A minibinder for a bacterial stress-response A/B barrel domain-containing protein

Target sequence: MISHMVLLKCRNDVPEQQLTAMFDALAALVNKIPGLESYCGGENNSPEGIARGYTHAFYMQFADAQSRDNYLPHPDHEVVKKLIAAVLEDCNEPVLVIDF

Starting binder: GGQEESEEERALSEMLDKMMDQMLAMAREYRKKAAENGEEDEEVIRMKAQLVRMAEQFMKLFFGANS

Folding the sequences together gives this model.
């Protein structure tokens, strides 16, 4: 079991529909990426940017290290990375990744 | 009230910040120990299990899924 936790600082001017589309695309990866076993993601519950200004997050679990390694270059993941990049705040450390 | 909510939000923020620091530090130590001793090492296995529990708790608090 490999855990992949990602925290995001998203701009406050991003339309809600764009953020929803991004999270829908992330959730859909469960059906597209072999060995991606679980997903959750969404908005920080606090309106004041709790957790050092990280506004959104997602958490994935992979069956094994090979499955996680296959995910990284996967074409469907590359598409989602572009969706994420489009919503990030222009700041220091807009993405925080914790893997284990 | 708003003041009570503000105090609760501040407490939650402090807890999440502390959990982020703890997870980052433990993930760093986990990776170091795994590289030195291998993923099959008993300490490495225990560190990973603790990280998984912390991450699940963090996401629950972050999304506001109170039980």

The site combines a largely hydrophobic sheet, including target Met5, Leu7, Ala57, Tyr59 and Ile98, with the terminal Phe100 and a loop running through Asn44 to Arg52. The binder covers it with two helices. All structures and binding effects here, however plausible, are predictions rather than measurements. Each mutant is built on and compared with the baseline, the best design so far. Edits always name binder residues.

The first mutant combines Ser13→Asn, Lys48→Met and Met59→Ser. Originally, Ser13 touches target Ile50, Lys48 hydrogen-bonds to the target's Met1 backbone, and Met59 lies across target Met5 and Ala57 through Tyr59. The predicted effect is strongly negative. No reliable bound structure emerges, plausibly because serine is too small and polar to cover the sheet.

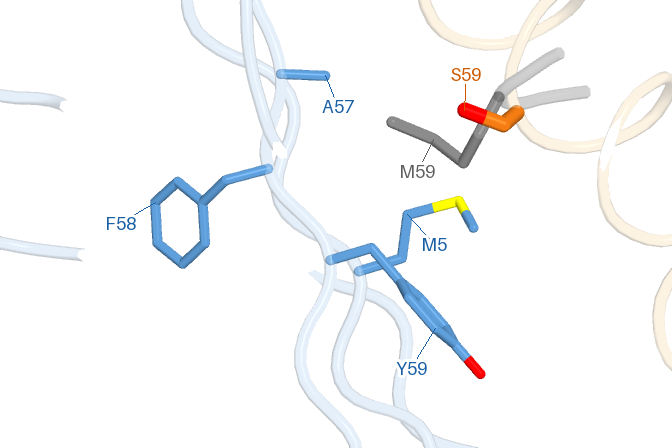
Met59→Ser, with the old side chain gray, the new one orange, and target Met5, Ala57, Phe58 and Tyr59 blue. In every panel, a dashed line is a polar contact in that particular model; a bond that most other predictions lack is treated as absent in the text.

Met20→Trp, Leu24→Met and Leu51→Met change residues touching, respectively, the target's Leu7 and loop, Leu96 and Ile98, and Phe100. Predicted binding is about the same. Trp20 trades the loop for more of the sheet while Met24 loses target Leu96, so gains and losses may cancel.

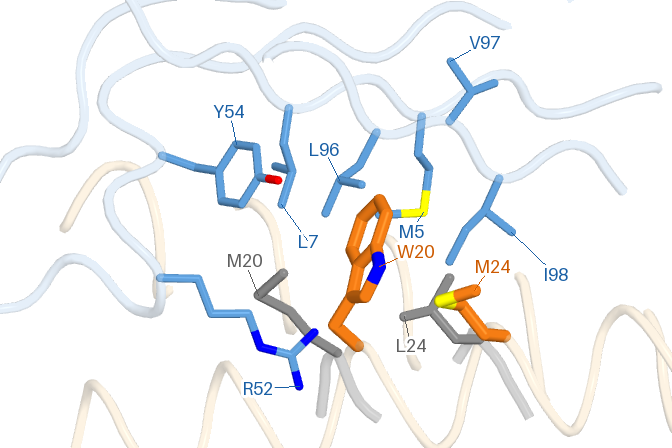
Met20→Trp and Leu24→Met with target Met5, Leu7, Arg52, Leu96 and Ile98.

Leu51→Phe, Ala55→Leu and Met59→Ile alter the second helix where it covers target Phe100, Tyr59 and the adjoining sheet. This mutant is predicted to bind far worse. Phe51 adds target Ile98 and Leu55 shifts to target Met5, but Ile59 keeps only target Tyr59. A branched side chain probably lacks methionine's reach.

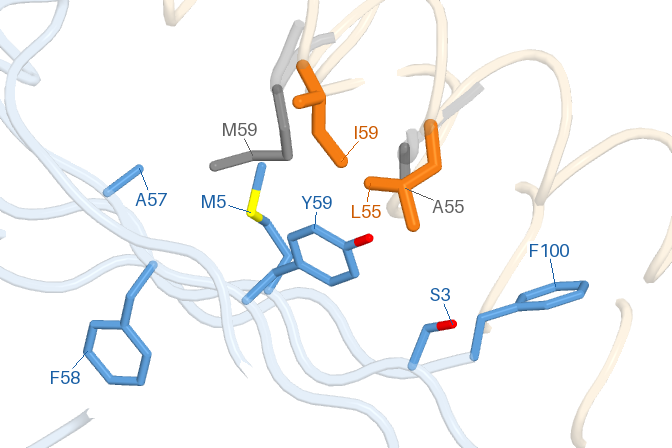
Met59→Ile and Ala55→Leu with target Met5, Ala57, Tyr59 and Phe100.

Ser13→Leu, Leu16→Trp and Leu51→Ile replace the partners of target Ile50, Ala51 and Phe100. Together they are expected to hurt. Trp16 reaches target Leu7, Ala51, Arg52 and Tyr54, while binder Met20 loses the last three, suggesting that the large ring crowds out its neighbor.

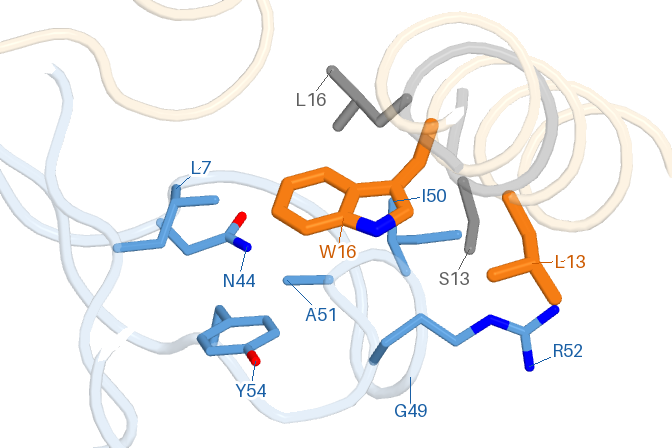
Leu16→Trp and Ser13→Leu with target Leu7, Ile50, Ala51, Arg52 and Tyr54.

Next come Glu7→Pro, Met20→Ile and Phe63→Met. Glu7 has no stable contact, Met20 touches the target's Leu7 and loop, and Phe63 covers target Cys40 through Gly42 and Ala57. The mutant outperforms in silico and becomes the baseline. Ile20 gives up target Tyr54 and Met63 gives up Ala57, but binder Met23 gains target Ile98 and binder Met59 gains Cys40. The helices may settle more comfortably onto the sheet.

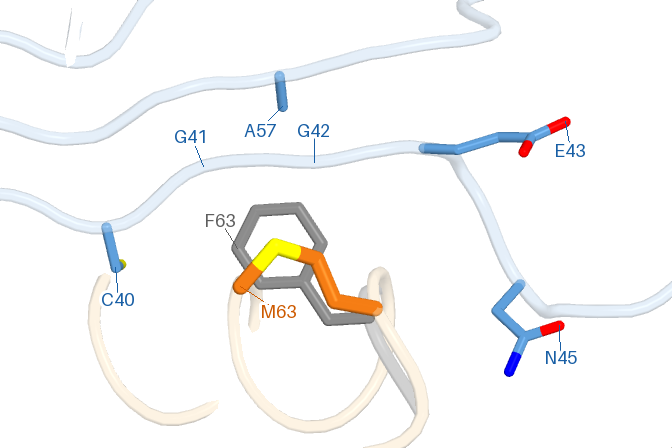
Phe63→Met with target Cys40, Gly41, Gly42 and Ala57.

Tyr30→Gln, Lys48→Tyr and Met59→Arg affect contacts with the target's Phe100, Met1 backbone and sheet. Binding is predicted to be much weaker. The binder finds no dependable placement, and a charge on the hydrophobic sheet is a likely cause, though the other edits may contribute.

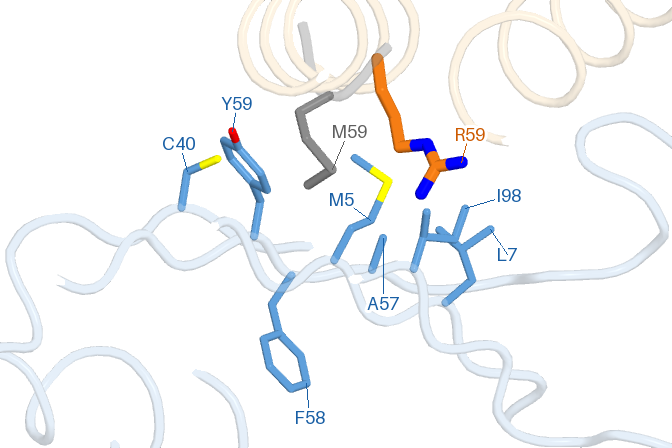
Met59→Arg laid onto the earlier design's pose, with target Met5, Cys40, Ala57 and Tyr59.

Glu9→Met and Leu51→Tyr, at target Pro47 and Phe100, accompany Phe62→Leu. Phe62 nestles among target Glu43, Asn44, Ala51 and Thr55 through Ala57. The set is expected to hurt greatly. Tyr51 adds a hydrogen bond to the target's Ile98 backbone, and Leu62 keeps the backbone bond to target Asn45 but loses much of the ring's packing. Leucine probably underfills this pocket.

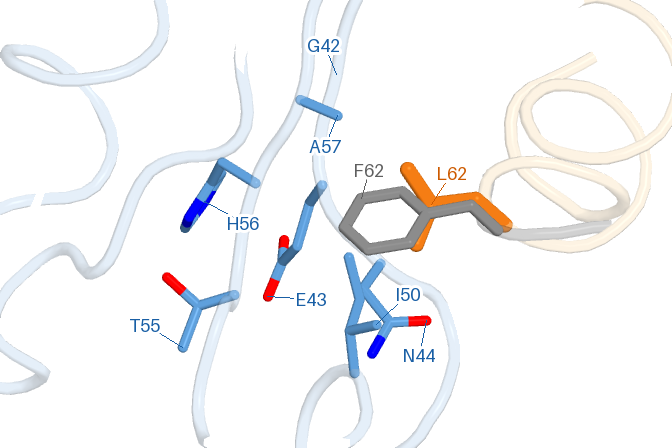
Phe62→Leu with target Glu43, Asn44, Thr55, His56 and Ala57.

Asp17→Gly, Leu24→Phe and Met63→Arg replace residues resting on target Arg52, on Leu96 and Ile98, and on Cys40 through Gly42. The mutant underperforms in silico. Phe24 keeps the same partners and Arg63 hydrogen-bonds to the target's Gly41 backbone, but Gly17 only grazes the loop. Glycine may cost both contact and helix stability.

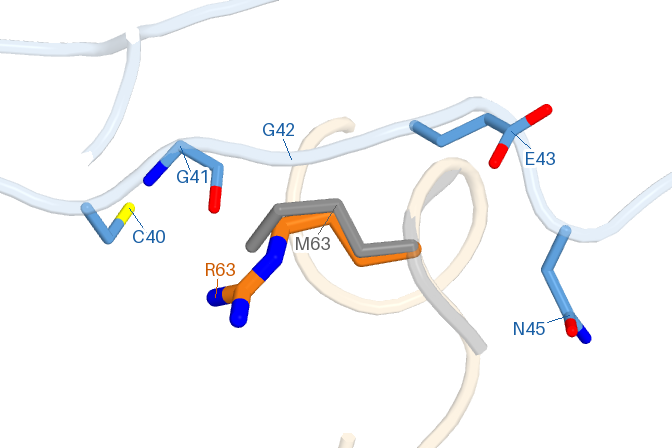
Met63→Arg with target Cys40, Gly41 and Gly42.

In the mutant with Leu12→Arg, Ser13→Val and Asp17→Glu, the old Leu12 has no lasting contact, Ser13 brushes the loop, and Asp17 touches target Arg52. The predicted effect is positive, and all three edits carry forward. Arg12 hydrogen-bonds to target Asn44, Val13 meets target Gly49, and Glu17 reaches target Ala51 and bonds to the Arg52 backbone. A firmer hold on the loop is the likely benefit.

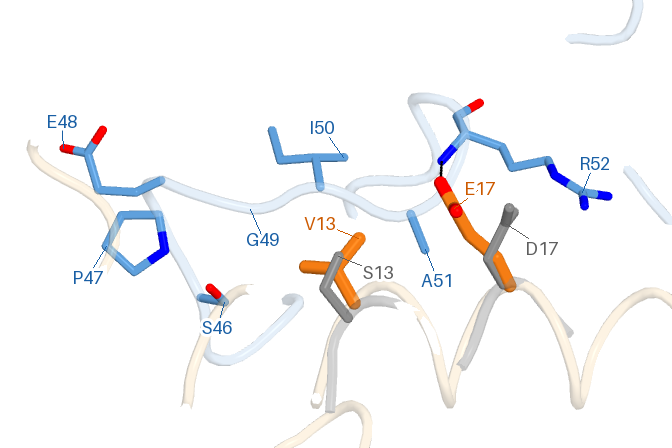
Asp17→Glu and Ser13→Val with target Gly49, Ile50, Ala51 and Arg52.

Glu4→Gly changes a residue without a steady partner, while Glu17→Asp and Arg31→His change those bonded to the target backbone at Arg52 and Asp99. The predicted effect is neutral, so the baseline stays. His31 keeps its bond, and Asp17 forms a salt bridge with target Arg52 instead, perhaps an even trade.

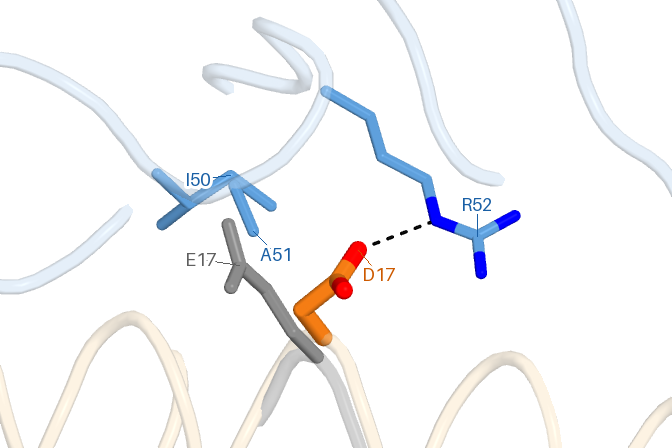
Glu17→Asp with target Ile50, Ala51 and Arg52.

Val13→Ala, Lys48→Met and Phe58→Arg alter contacts with target Gly49, the Met1 backbone, and Met5 and Leu7. This mutant is predicted to bind far more weakly. No trustworthy complex results. Arginine probably suits the nonpolar sheet poorly, although Lys48 is also replaced, as in both earlier mutants without a reliable pose.

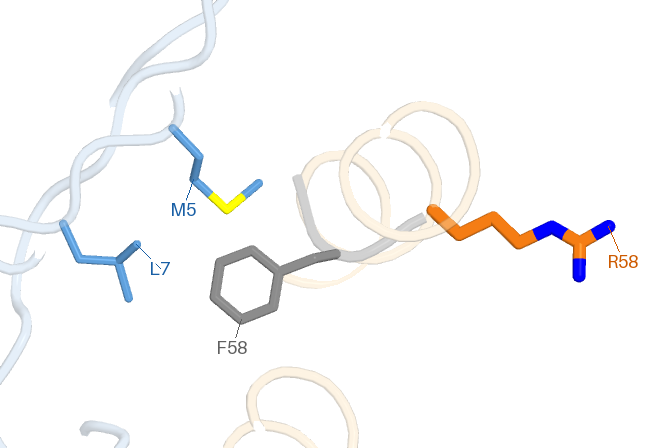
Phe58→Arg laid onto the earlier design's pose, with target Met5 and Leu7.

Leu16→Met, Phe62→His and Met63→Leu change the residues at target Ala51, the pocket beside Asn44, and Gly41 and Gly42. The predicted effect is negative. His62 hydrogen-bonds to target Gly42, Asn44 and Ala57, Leu63 keeps both glycines, and Met16 only skims the loop. The new bonds may not repay the cost of burying a polar ring.

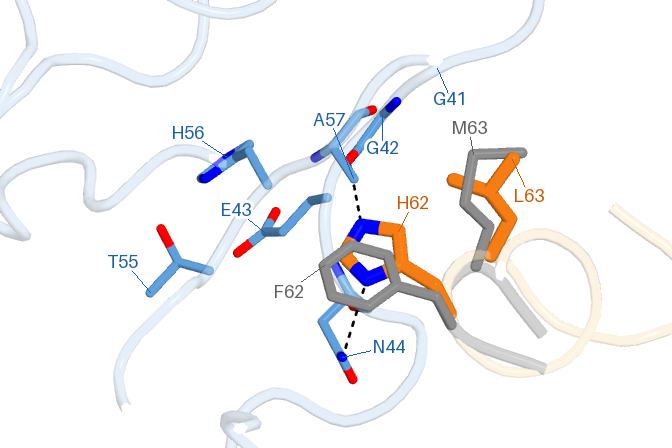
Phe62→His and Met63→Leu with target Gly41, Gly42, Asn44 and Ala57.

Ala27→Ile, Val52→Met and Met63→Ala follow. Ala27 lightly touches target Ile98 and Asp99, Val52 meets target Met1 and Phe100, and Met63 covers the target's glycine pair. The mutant underperforms badly in silico. Ile27 presses against target Ile98 and Phe100, but binder Met23 and Leu24 lose sheet contacts and Ala63 leaves the glycines. Crowding at one end and lost coverage at the other could both matter.

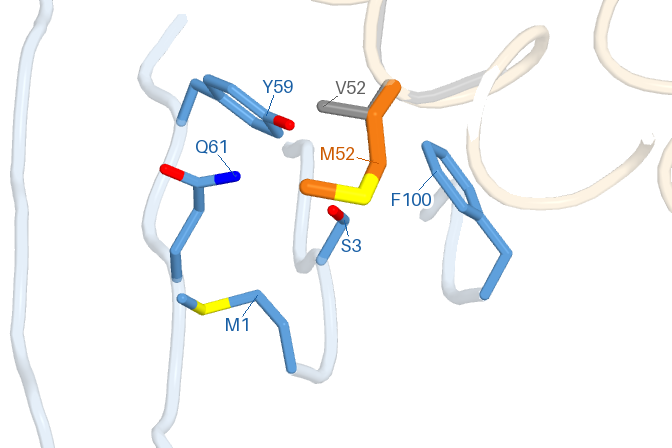
Val52→Met with target Met1, Ser3, Tyr59 and Phe100.

Glu9→Met, Asp21→Pro and Leu24→Val involve a faint loop contact, a salt bridge to target Arg52, and packing against target Leu96 and Ile98. Predicted binding hardly changes, and the baseline stays. Val24 keeps both partners and Pro21 still touches Arg52, but binder Arg12, Val13 and Leu16 lose loop contacts. The contacts do not explain this tolerance.

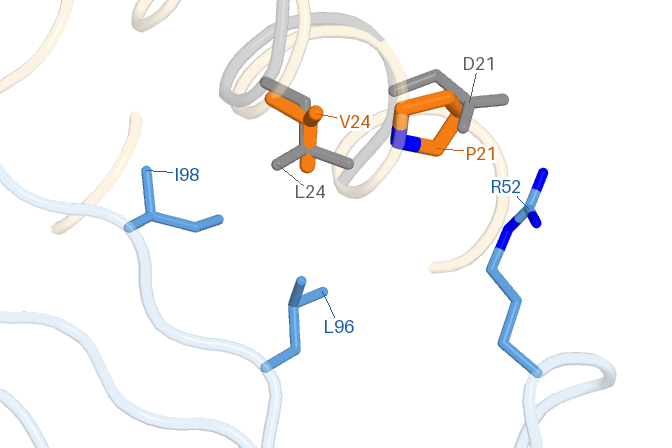
Leu24→Val and Asp21→Pro with target Arg52, Leu96 and Ile98.

Another mutant joins Glu5→Leu, Lys18→Arg and Arg31→His. Glu5 grazes target Glu48, Lys18 has no stable partner, and Arg31 bonds to the target's Asp99 backbone. It is predicted to bind more tightly and becomes the baseline. Leu5 now rests against target Glu48, while contacts at the other two positions are unchanged. Replacing a like charge with nonpolar packing may explain the gain.

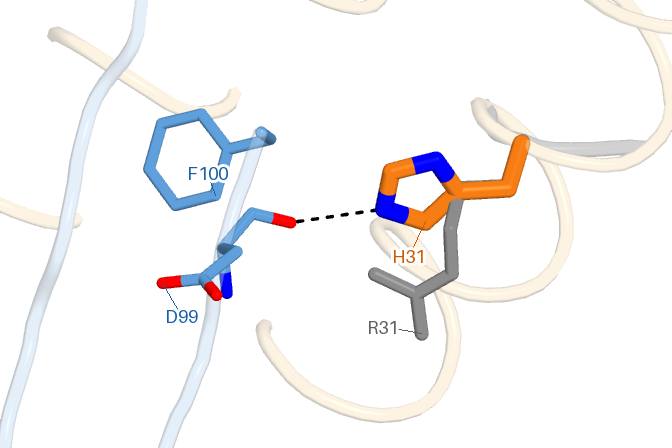
Arg31→His with target Asp99 and Phe100.

Arg12→Leu, Met23→Leu and Met63→Phe replace residues that bond to target Asn44 and Gly49, touch Met5 and Ile98, and cover the glycine pair. The combination is expected to hurt. Phe63 adds target Glu43 and Ala57, but Leu12 exchanges hydrogen bonds for contact with target Pro47, and Leu23 loses target Ile98. These losses plausibly outweigh the added packing.

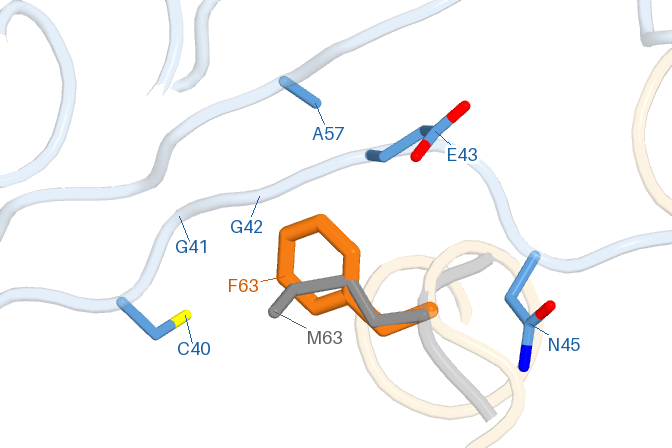
Met63→Phe with target Gly41, Gly42, Glu43 and Ala57.

The best design carries Glu5→Leu, Glu7→Pro, Leu12→Arg, Ser13→Val, Asp17→Glu, Lys18→Arg, Met20→Ile, Arg31→His and Phe63→Met. It is predicted to bind far better than the start, with a confidently modelled interface.

Final binder: GGQELSPEERARVEMLERMIDQMLAMAREYHKKAAENGEEDEEVIRMKAQLVRMAEQFMKLFMGANS

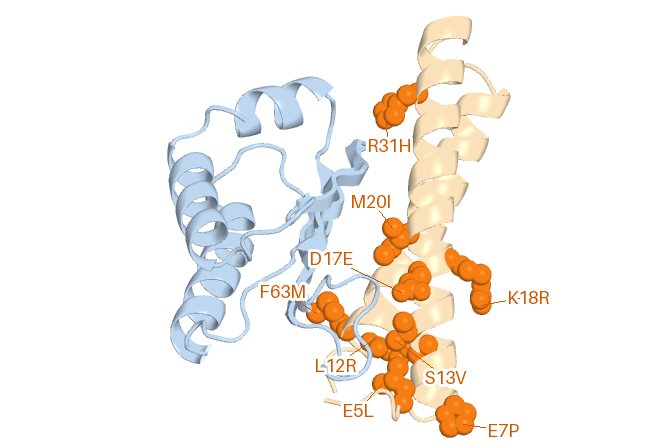
The final complex, with the target pale blue, the binder pale orange, and side chains that differ from the start as orange spheres.

Because the edits come in groups, individual preferences are inferences. On the target's sheet, the predictions favor a hydrophobic binder face: Phe58, a long flexible Met59, an aromatic Phe62 in the pocket, and Met63 over the glycines, supported by Ile20, Met23 and Leu24. Along the target's loop they favor long hydrogen-bonding side chains at binder positions 12 and 17 and nonpolar ones at 5 and 13. Near the target's termini, they favor keeping binder Lys48 and a hydrogen-bond donor at 31. They disfavor designs with charge at binder 58 or 59, shorter side chains at 59 or 63, leucine or histidine at 62, or added bulk at 16, 27 or 55.